Antibody Fv variants against small ribosomal subunit protein bS6

The target is small ribosomal subunit protein bS6 from Actinomycetota: MRRYEMMIIVTDTLEEEAAVAAFDRAKDILAQQGGTLLDEAWWGRRKLAYEINKRDFGYYGVLDFEGTSEAVAELERLLKISDDIVRFKTVRPEIRVRASA

The starting Fv, numbered sequentially along each chain: VH: EVQLVESGGGLVQPGRSLRLSCTASGFTLSNWTIDWVRQAPGKGLEWVAEIQHIGAGGHTEYAESVKGRFTISRDDSKSIVYLQMNSLRTEDTALYYCTRISRFRIDKVIVKAMSVWGKGTTVTVSS VL: DIQMTQSPSSVSASVGDRVTITCRASQSISSYLNWYQQKPGKAPKLLIYKASRLRSGVPSRFSGSGSGTDFTLTISSLQPEDFASYFCQQTYSYPWTFGGGTKVEME

Structure prediction before any mutation:
């Protein structure tokens, strides 16, 4: 079990209810894989920064959770193949790689 | 480990200025709203200021007792939130905490809560 | 501003006791009320949000109830680690405001 932060952006071509459902599916997959949600920041529909997605809108949510690497890999696999997910990013704050130059 | 660490507290005279820093580690600061809360010696908690995450416009809010004197700001590239405190008064003496604000979605509503706290930094304003 | 009134200001209790703390808002805050625990020399910790939702990892002996103006935190069987101060907080409208706190101390 390790701690992860995952940012998820759902396409703005969906109505809010459908975007929430896509976000809830991510939570359901996490729970089914034995992960535990610790914290959350749901922002809803927001204008994205240009560097993130060319000034487009999207539904923005953040999950702070514990899970196995297998659970995260499965979640990422499903997000990657979903047409509804514009972008996601996973951060592993408890893993540090010592830089050597 | 998700952590907030405050620094910059100290002893200052009334009318002087001080800048507090809140350094975030173990999470992506730019995804989160940060608040400052203070606690006078032997007293309860008082909300001071808030800065929303940058994707929500980076909007700020202030308690009336500090409005016009305090400025909250953020540098997400450094993972730091600041509280600039000008025209300090003796009643500003407190332990200052920074906090990370959750936005729990429950059905159709968003519930805000202070889910992560630093250990605080002490500000003493006295002659 | 929404004033939050906690009672009692302190309670002396023994391990195993049922402890009840109340919080009253000066106007309706729906269910936008949080509870925090603060041990001496430590930062507060979030226990309960939205009046009755336990944060992950909080023991089930803690429970919260209420809506509108009257709210209750209950510790069903006090443990040694529960001797602390407890604060309610509303997040219905700015400015966020806290109750004055309730100190739970050993009898």
């Amino acid at each position: 079990m390790r701690r992860y932060e995952m940012m998820i952006i759902v396409t703005d071509t969906l109505e809010e209810e459908a975007a929430v459902a896509a976000f809830d599916r991510a939570k359901d997959i996490l729970a089914q894989q034995g992960g535990t949600l610790l914290d959350e920041a749901w922002w809803g529909r927001r204008k994205l920064a240009y560097e993130i997605n060319k000034r487009d809108f999207g539904y923005y949510g953040v999950l702070d959770f514990e899970g196995t690497s297998e659970a995260v890999a499965e979640l990422e696999r499903l997000l990657k193949i979903s047409d509804d997910i514009v972008r996601f990013k996973t951060v592993r704050p408890e893993i540090r790689v010592r830089a050597s130059a | 480990e998700v952590q907030l660490v405050e620094s910059g507290g100290g002893l200052v005279q009334p009318g002087r200025s001080l800048r507090l820093s809140c350094t975030a580690s173990g999470f992506t600061l730019s995804n989160w709203t940060i608040d400052w809360v203070r606690q006078a010696p032997g007293k309860g908690l008082e909300w001071v200021a808030e800065i929303q995450h940058i994707g929500a416009g980076g909007h700020t809010e202030y308690a009336e007792s500090v409005k016009g004197r305090f400025t909250i700001s953020r540098d997400d590239s450094k993972s730091i939130v600041y509280l600039q405190m000008n025209s300090l008064r003796t009643e500003d003496t407190a332990l200052y905490y920074c906090t990370r604000i959750s936005r729990f979605r429950i059905d159709k509503v968003i519930v805000k809560a202070m889910s992560v706290w630093g250990k605080g930094t002490t500000v003493t304003v006295s002659s | 501003d929404i004033q939050m009134t906690q009672s009692p200001s302190s309670v002396s209790a023994s391990v195993g006791d049922r402890v009840t703390i109340t919080c009253r808002a000066s106007q309706s805050i729906s269910s936008y009320l949080n509870w925090y625990q603060q041990k001496p020399g430590k930062a507060p910790k979030l226990l309960i949000y939205k009046a009755s939702r336990l944060r992950s990892g909080v023991p089930s002996r803690f429970s919260g109830s209420g809506s509108g103006t009257d709210f209750t935190l209950t510790i069903s069987s006090l443990q040694p680690e529960d001797f602390a101060s407890y604060f309610c907080q509303q997040t219905y409208s700015y400015p966020w405001t806290f109750g004055g706190g309730t100190k739970v101390e050993m009898e």

All structures and binding outcomes here are computational predictions, and none has been measured.

1. If heavy Ser30 to Gly, Ala56 to Lys and Ser115 to Arg are tested together, they should come out behind the starting design. Heavy Arg115 replaces a hydrogen bond to target Asp39 with a salt bridge and reaches Leu38. However, heavy position 56 leaves target Trp43, and hydrogen bonds to Trp43 and Tyr60 disappear, which may outweigh that gain. The start remains the working design.

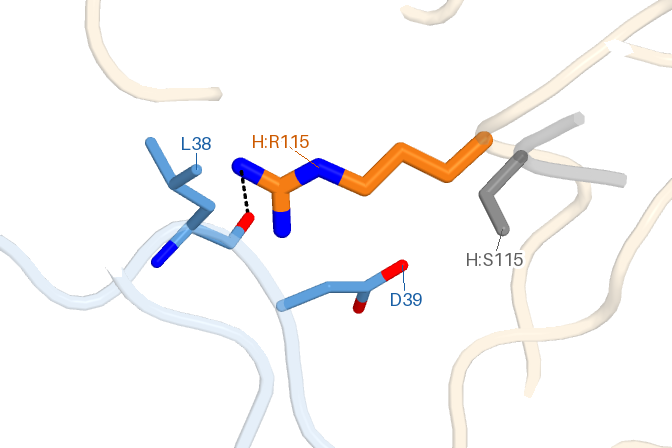
Heavy Ser115 to Arg beside target Leu38 and Asp39, with the old side chain gray, the new one orange and target residues blue. Throughout, dashed lines are the polar contacts of just the one model drawn; the description keeps to bonds found in a majority of the models.

2. With heavy Ser30 to Tyr and Arg105 to Tyr, predicted affinity increases. Heavy Tyr30 only grazes target Ala49. Heavy Arg105 pairs with target Asp24 but sits near the positive Lys27; tyrosine gives up that salt bridge, keeps the packing on Val20 and Trp42, and adds Glu16. A neutral ring plausibly suits this partly hydrophobic patch, though neither mutation is tested alone. Both enter the working design.

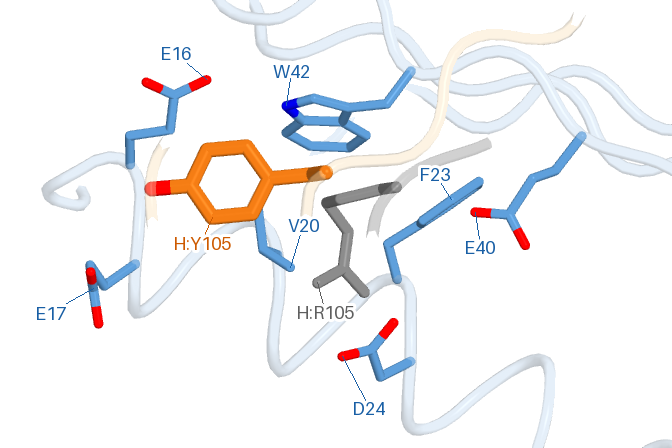
Heavy Arg105 to Tyr among target Glu16, Val20, Asp24 and Trp42.

3. If the binder takes on heavy Trp32 to Tyr, Gly55 to Tyr and Arg103 to Lys, its engagement will likely be severely impaired. No reliable pose emerges to explain why. In the working design, heavy Trp32 hydrogen-bonds to target Glu5 and covers Asp39, Glu40, Ala41 and Val62, so a smaller ring there is one suspect. The mutations are dropped.

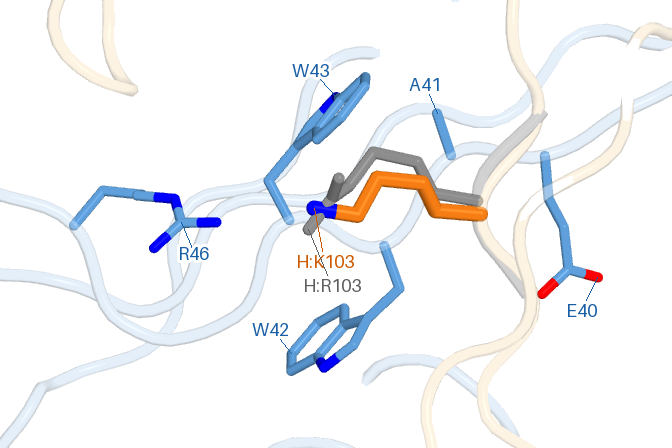
Heavy Arg103 to Lys with target Glu40, Trp42, Trp43 and Arg46.

4. A variant with heavy Asn31 to Phe, His53 to Tyr and Arg100 to Tyr should come out far behind the working design, and is set aside. It cannot be placed on the target with confidence. Removing heavy Arg100 takes away the salt bridges to target Asp39 and Asp64, a plausible cause that cannot be separated from the other two mutations.

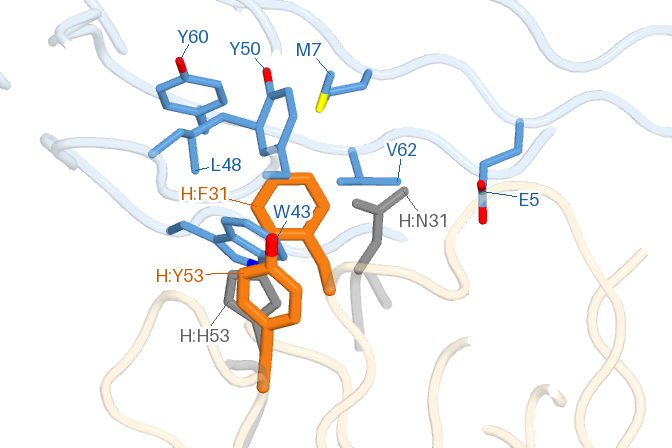
Heavy Asn31 to Phe and His53 to Tyr, laid onto the working design's pose near target Glu5, Trp43 and Tyr60.

5. With heavy Asp107 to Gly and Lys108 to Gly, affinity will probably stay about where it is. Heavy Asp107 has no steady contact to lose, and heavy Lys108 gives up only its packing on target Glu17. These CDR-H3 side chains seem to contribute little, and the working design is unchanged.

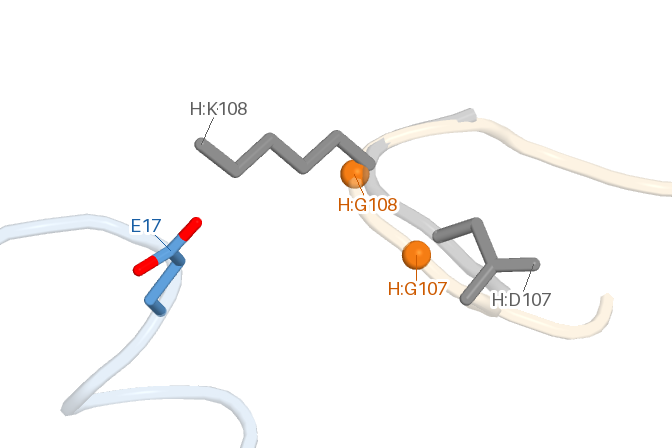
Heavy Asp107 to Gly and Lys108 to Gly near target Glu17.

6. If the binder takes on heavy Asn31 to Trp, His53 to Trp and Arg103 to Gly, its engagement is expected to be enhanced. Heavy Trp31 trades a hydrogen bond to target Glu5 for broad packing across Glu5, Met6, Met7, Val62, Lys89 and Val91. Heavy Trp53 extends beyond target Trp43 to Arg46 and Tyr60. Heavy Gly103 keeps the backbone hydrogen bonds to target Glu40 and Trp42 while removing a positive charge near Arg46. Better coverage of the strands and less repulsion may both help. All three mutations are carried forward.

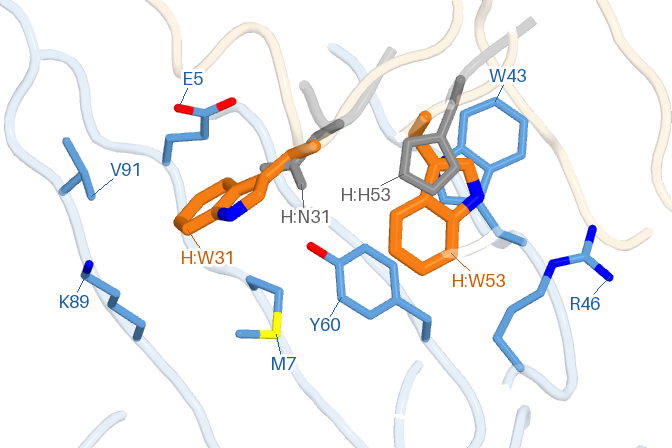
Heavy Asn31 to Trp and His53 to Trp with target Met7, Trp43, Tyr60 and Val91.

7. If heavy Trp31 to Tyr and Tyr105 to Asp are tested, they should fall far behind the working design. Heavy Tyr31 still packs on target Met7 and Val62 but misses Glu5, Met6, Lys89 and Val91. Heavy Asp105 gains a salt bridge to target Lys27, yet loses the ring's packing and lies near the acidic Asp24 and Glu40. Either could be costly, and neither is kept.

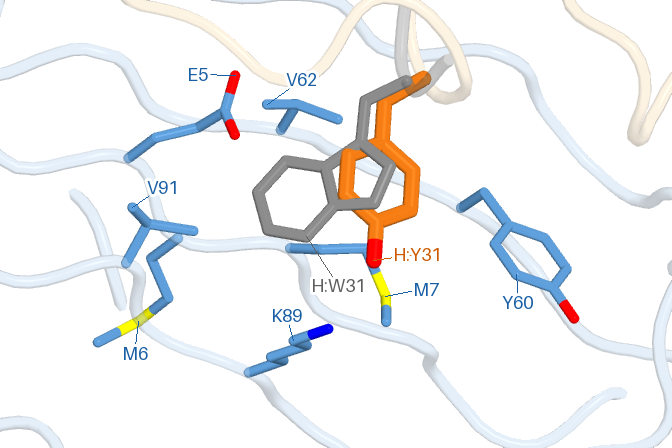
Heavy Trp31 to Tyr against target Met6, Met7, Val62, Lys89 and Val91.

8. With heavy Phe104 to Ala and Ser115 to Ala, affinity is predicted to decrease. Heavy Ala104 still rests on target Glu40, though with less surface to offer, while heavy Ala115 lacks the hydroxyl that bonds to target Asp39. The missing hydrogen bond is a reasonable explanation, but the lost ring may matter too. The working design stands.

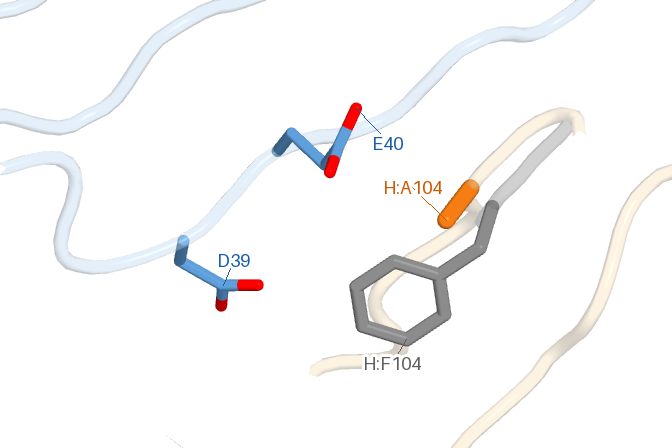
Heavy Phe104 to Ala beside target Asp39 and Glu40.

9. If the binder takes on heavy Gly55 to Glu and Gly103 to Glu, its engagement will likely be greatly impaired. Heavy Glu55 merely brushes the target. Heavy Glu103 retains the backbone pairing and adds packing on target Ala41 and Trp43, while heavy Tyr105 loses target Glu16 and heavy Ile110 loses target Trp43. Crowding, or extra negative charge near an acidic strand, may be responsible. Both glycines stay.

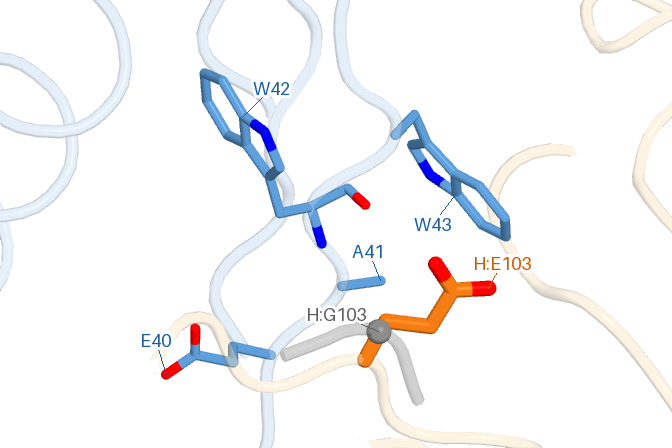
Heavy Gly103 to Glu along target Glu40 through Trp43.

10. A variant combining heavy Trp32 to Asp, heavy Lys108 to Pro and light Ser56 to Glu should finish far behind the working design. No dependable pose is found. Aspartate would replace a large ring with a negative charge beside target Asp39, Glu40 and Asp64, which looks unfavorable, although proline could also distort CDR-H3. None of the mutations is retained.

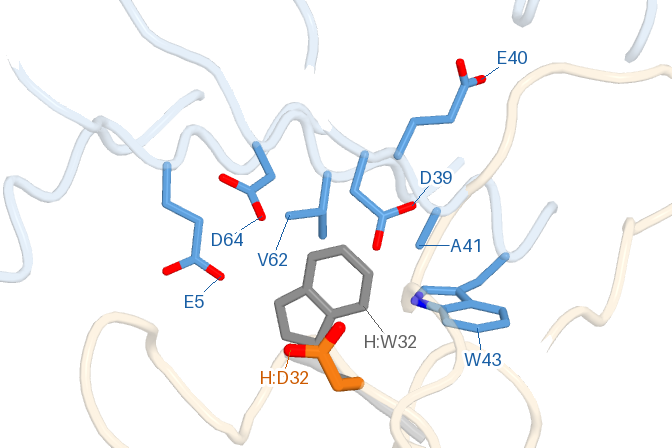
Heavy Trp32 to Asp, laid onto the working design's pose near target Asp39, Glu40, Val62 and Asp64.

11. With heavy Gly55 to Tyr and Ile110 to Lys, predicted affinity stays roughly put. Heavy Tyr55 gains packing on target Ala49 and Tyr60, while heavy position 110 leaves target Trp42 and Trp43 for a salt bridge with Glu16. The gains and losses may cancel, or both may be minor. The working design does not change.

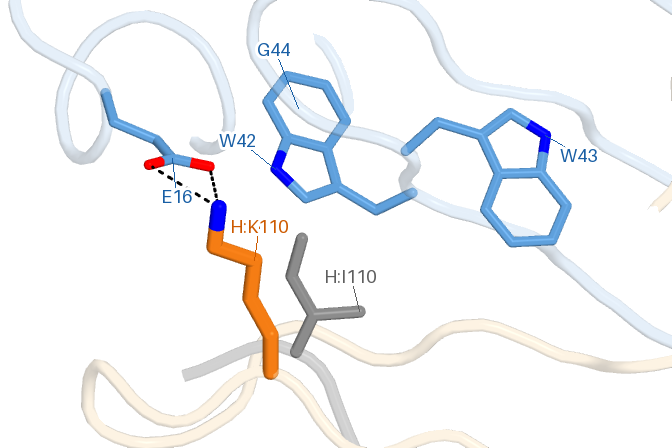
Heavy Ile110 to Lys with target Glu16, Trp42 and Trp43.

12. If the binder takes on heavy Arg100 to Tyr, Tyr105 to Asn and Ser115 to Thr, its modelled engagement is sharply impaired. The Fv adopts a different pose, with heavy Tyr100 at target Arg25 and Asp28, heavy Asn105 at target Ala31, Gly35 and Leu37, and heavy Thr115 at target Asp24. Neither variant lacking heavy Arg100 holds the original pose, suggesting that its salt bridges help position the binder. This variant is discarded.

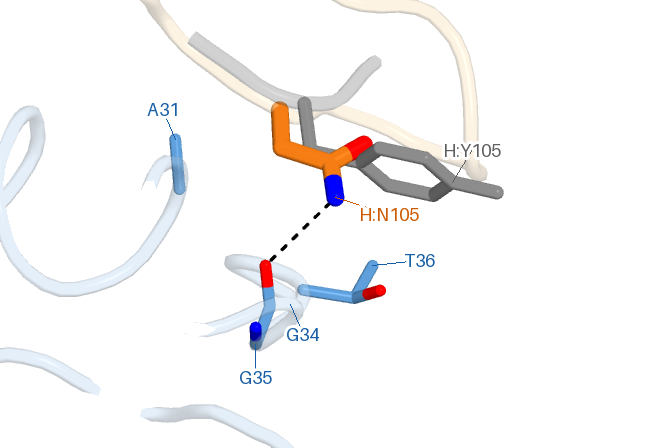
Heavy Tyr105 to Asn near target Ala31 and Gly35, with the working design laid onto the variant's pose.

13. If heavy Gly103 to Trp, Lys108 to Asn and Ser115 to Asn are tested, they should trail the working design by a wide margin. Heavy Asn115 still bonds to target Asp39, and heavy Asn108 leaves target Glu17. Heavy Trp103 packs on target Ala41 and Trp43, but heavy Tyr105 and Ile110 lose the same contacts as in variant 9. That repetition hints that bulk here disturbs the loop. Nothing is carried forward.

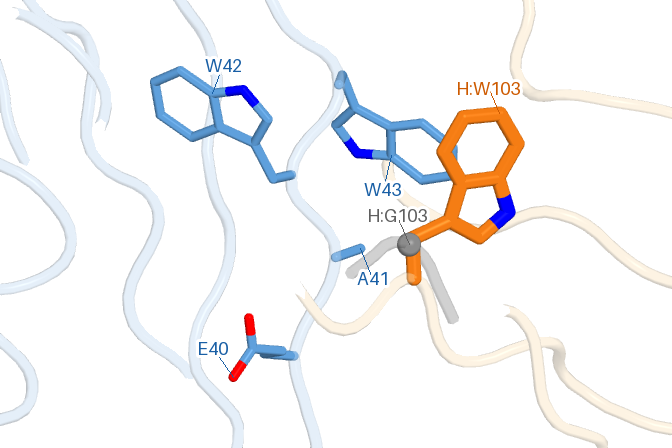
Heavy Gly103 to Trp along target Glu40 through Trp43.

14. With heavy Tyr105 to Lys and Lys108 to Tyr, affinity is expected to drop steeply. Heavy Lys105 keeps target Val20 and Trp42 and adds Phe23 and a salt bridge to Asp24, but releases Glu16 and Glu17, including a hydrogen bond to the latter. Heavy Tyr108 lies against target Glu17 and Val20. These contacts do not readily explain so large a loss, and the working design stays as it is.

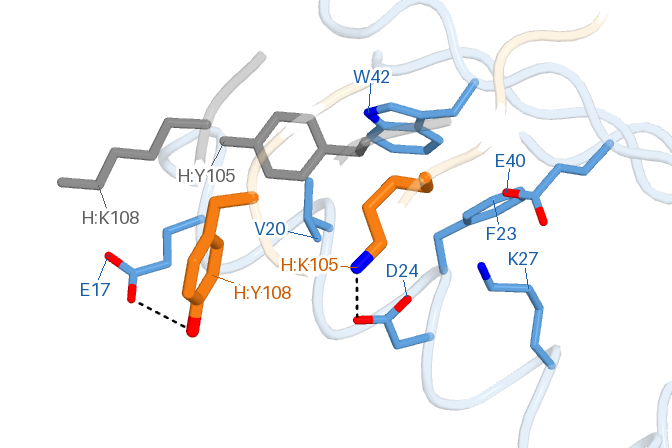
Heavy Tyr105 to Lys and Lys108 to Tyr among target Glu17, Val20, Asp24 and Trp42.

15. If the binder takes on heavy Trp53 to Phe and Phe104 to Ile, its engagement will likely be preserved. Heavy Phe53 loses target Arg46 but holds Trp43 and Tyr60, and heavy Ile104 still meets target Glu40. Both positions appear to accept another sizeable hydrophobic side chain, though neither mutation is adopted.

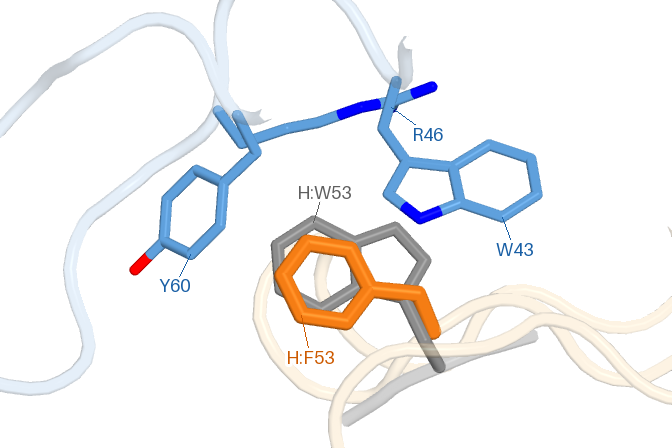
Heavy Trp53 to Phe with target Trp43, Arg46 and Tyr60.

16. If heavy Tyr30 to Ser and Gly103 to Ala are tested, they should come out ahead of the working design. Heavy position 30 has no steady contact either way. Heavy Ala103 keeps the backbone pairing and adds packing on target Ala41 and Trp43, while heavy Trp53 exchanges target Arg46 for Met7. Heavy Ile110 again loses target Trp43, but heavy Tyr105 now keeps target Glu16, so a methyl group may fill the space without crowding. Both mutations are kept.

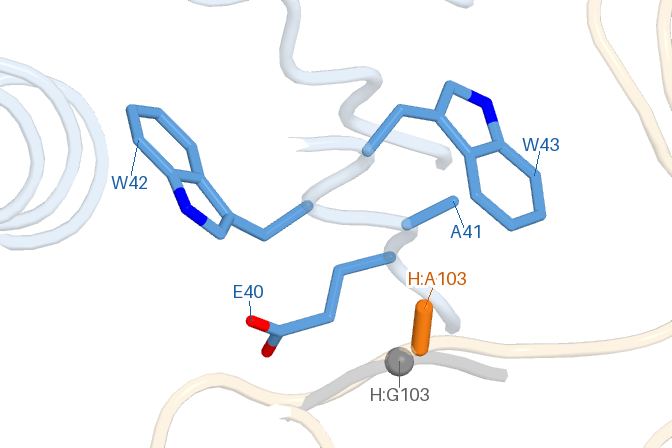
Heavy Gly103 to Ala along target Glu40 through Trp43.

Variant 16 is the best overall, with a confidently modelled interface and a predicted standing far above the start. Its net mutations are heavy Asn31 to Trp, His53 to Trp, Arg103 to Ala and Arg105 to Tyr.

Its sequence is: VH: EVQLVESGGGLVQPGRSLRLSCTASGFTLSWWTIDWVRQAPGKGLEWVAEIQWIGAGGHTEYAESVKGRFTISRDDSKSIVYLQMNSLRTEDTALYYCTRISAFYIDKVIVKAMSVWGKGTTVTVSS VL: DIQMTQSPSSVSASVGDRVTITCRASQSISSYLNWYQQKPGKAPKLLIYKASRLRSGVPSRFSGSGSGTDFTLTISSLQPEDFASYFCQQTYSYPWTFGGGTKVEME

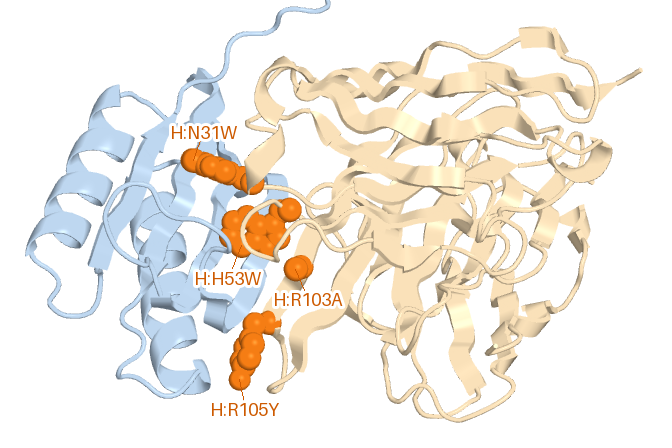
The final complex, with the target pale blue, the binder pale orange and side chains that differ from the start as orange spheres.

For this target, the predictions favor large aromatic side chains from the heavy chain laid across the strands. That means tryptophan at heavy 31 over target Met7, Val62 and Val91, tryptophan at heavy 32 over target Asp39 through Ala41, and tryptophan or phenylalanine at heavy 53 against target Trp43 and Tyr60.

In CDR-H3, they favor heavy Arg100 paired with target Asp39 and Asp64, with heavy Ser102 and Ser115 also bonding to that Asp39. Heavy 103 does best as alanine or glycine, its backbone paired with target Glu40 and Trp42. Heavy 105 does best as tyrosine, spanning the target's helix at Glu16, Glu17 and Val20 and its strand at Trp42. Heavy 107 and 108 appear more forgiving.

The predictions argue against shrinking heavy Trp31 or Trp32, replacing heavy Arg100 or Ser115, putting bulk or charge at heavy 103, and trading the ring at heavy 105 for a salt bridge. Because every variant combines mutations, each of these single-position preferences remains an inference.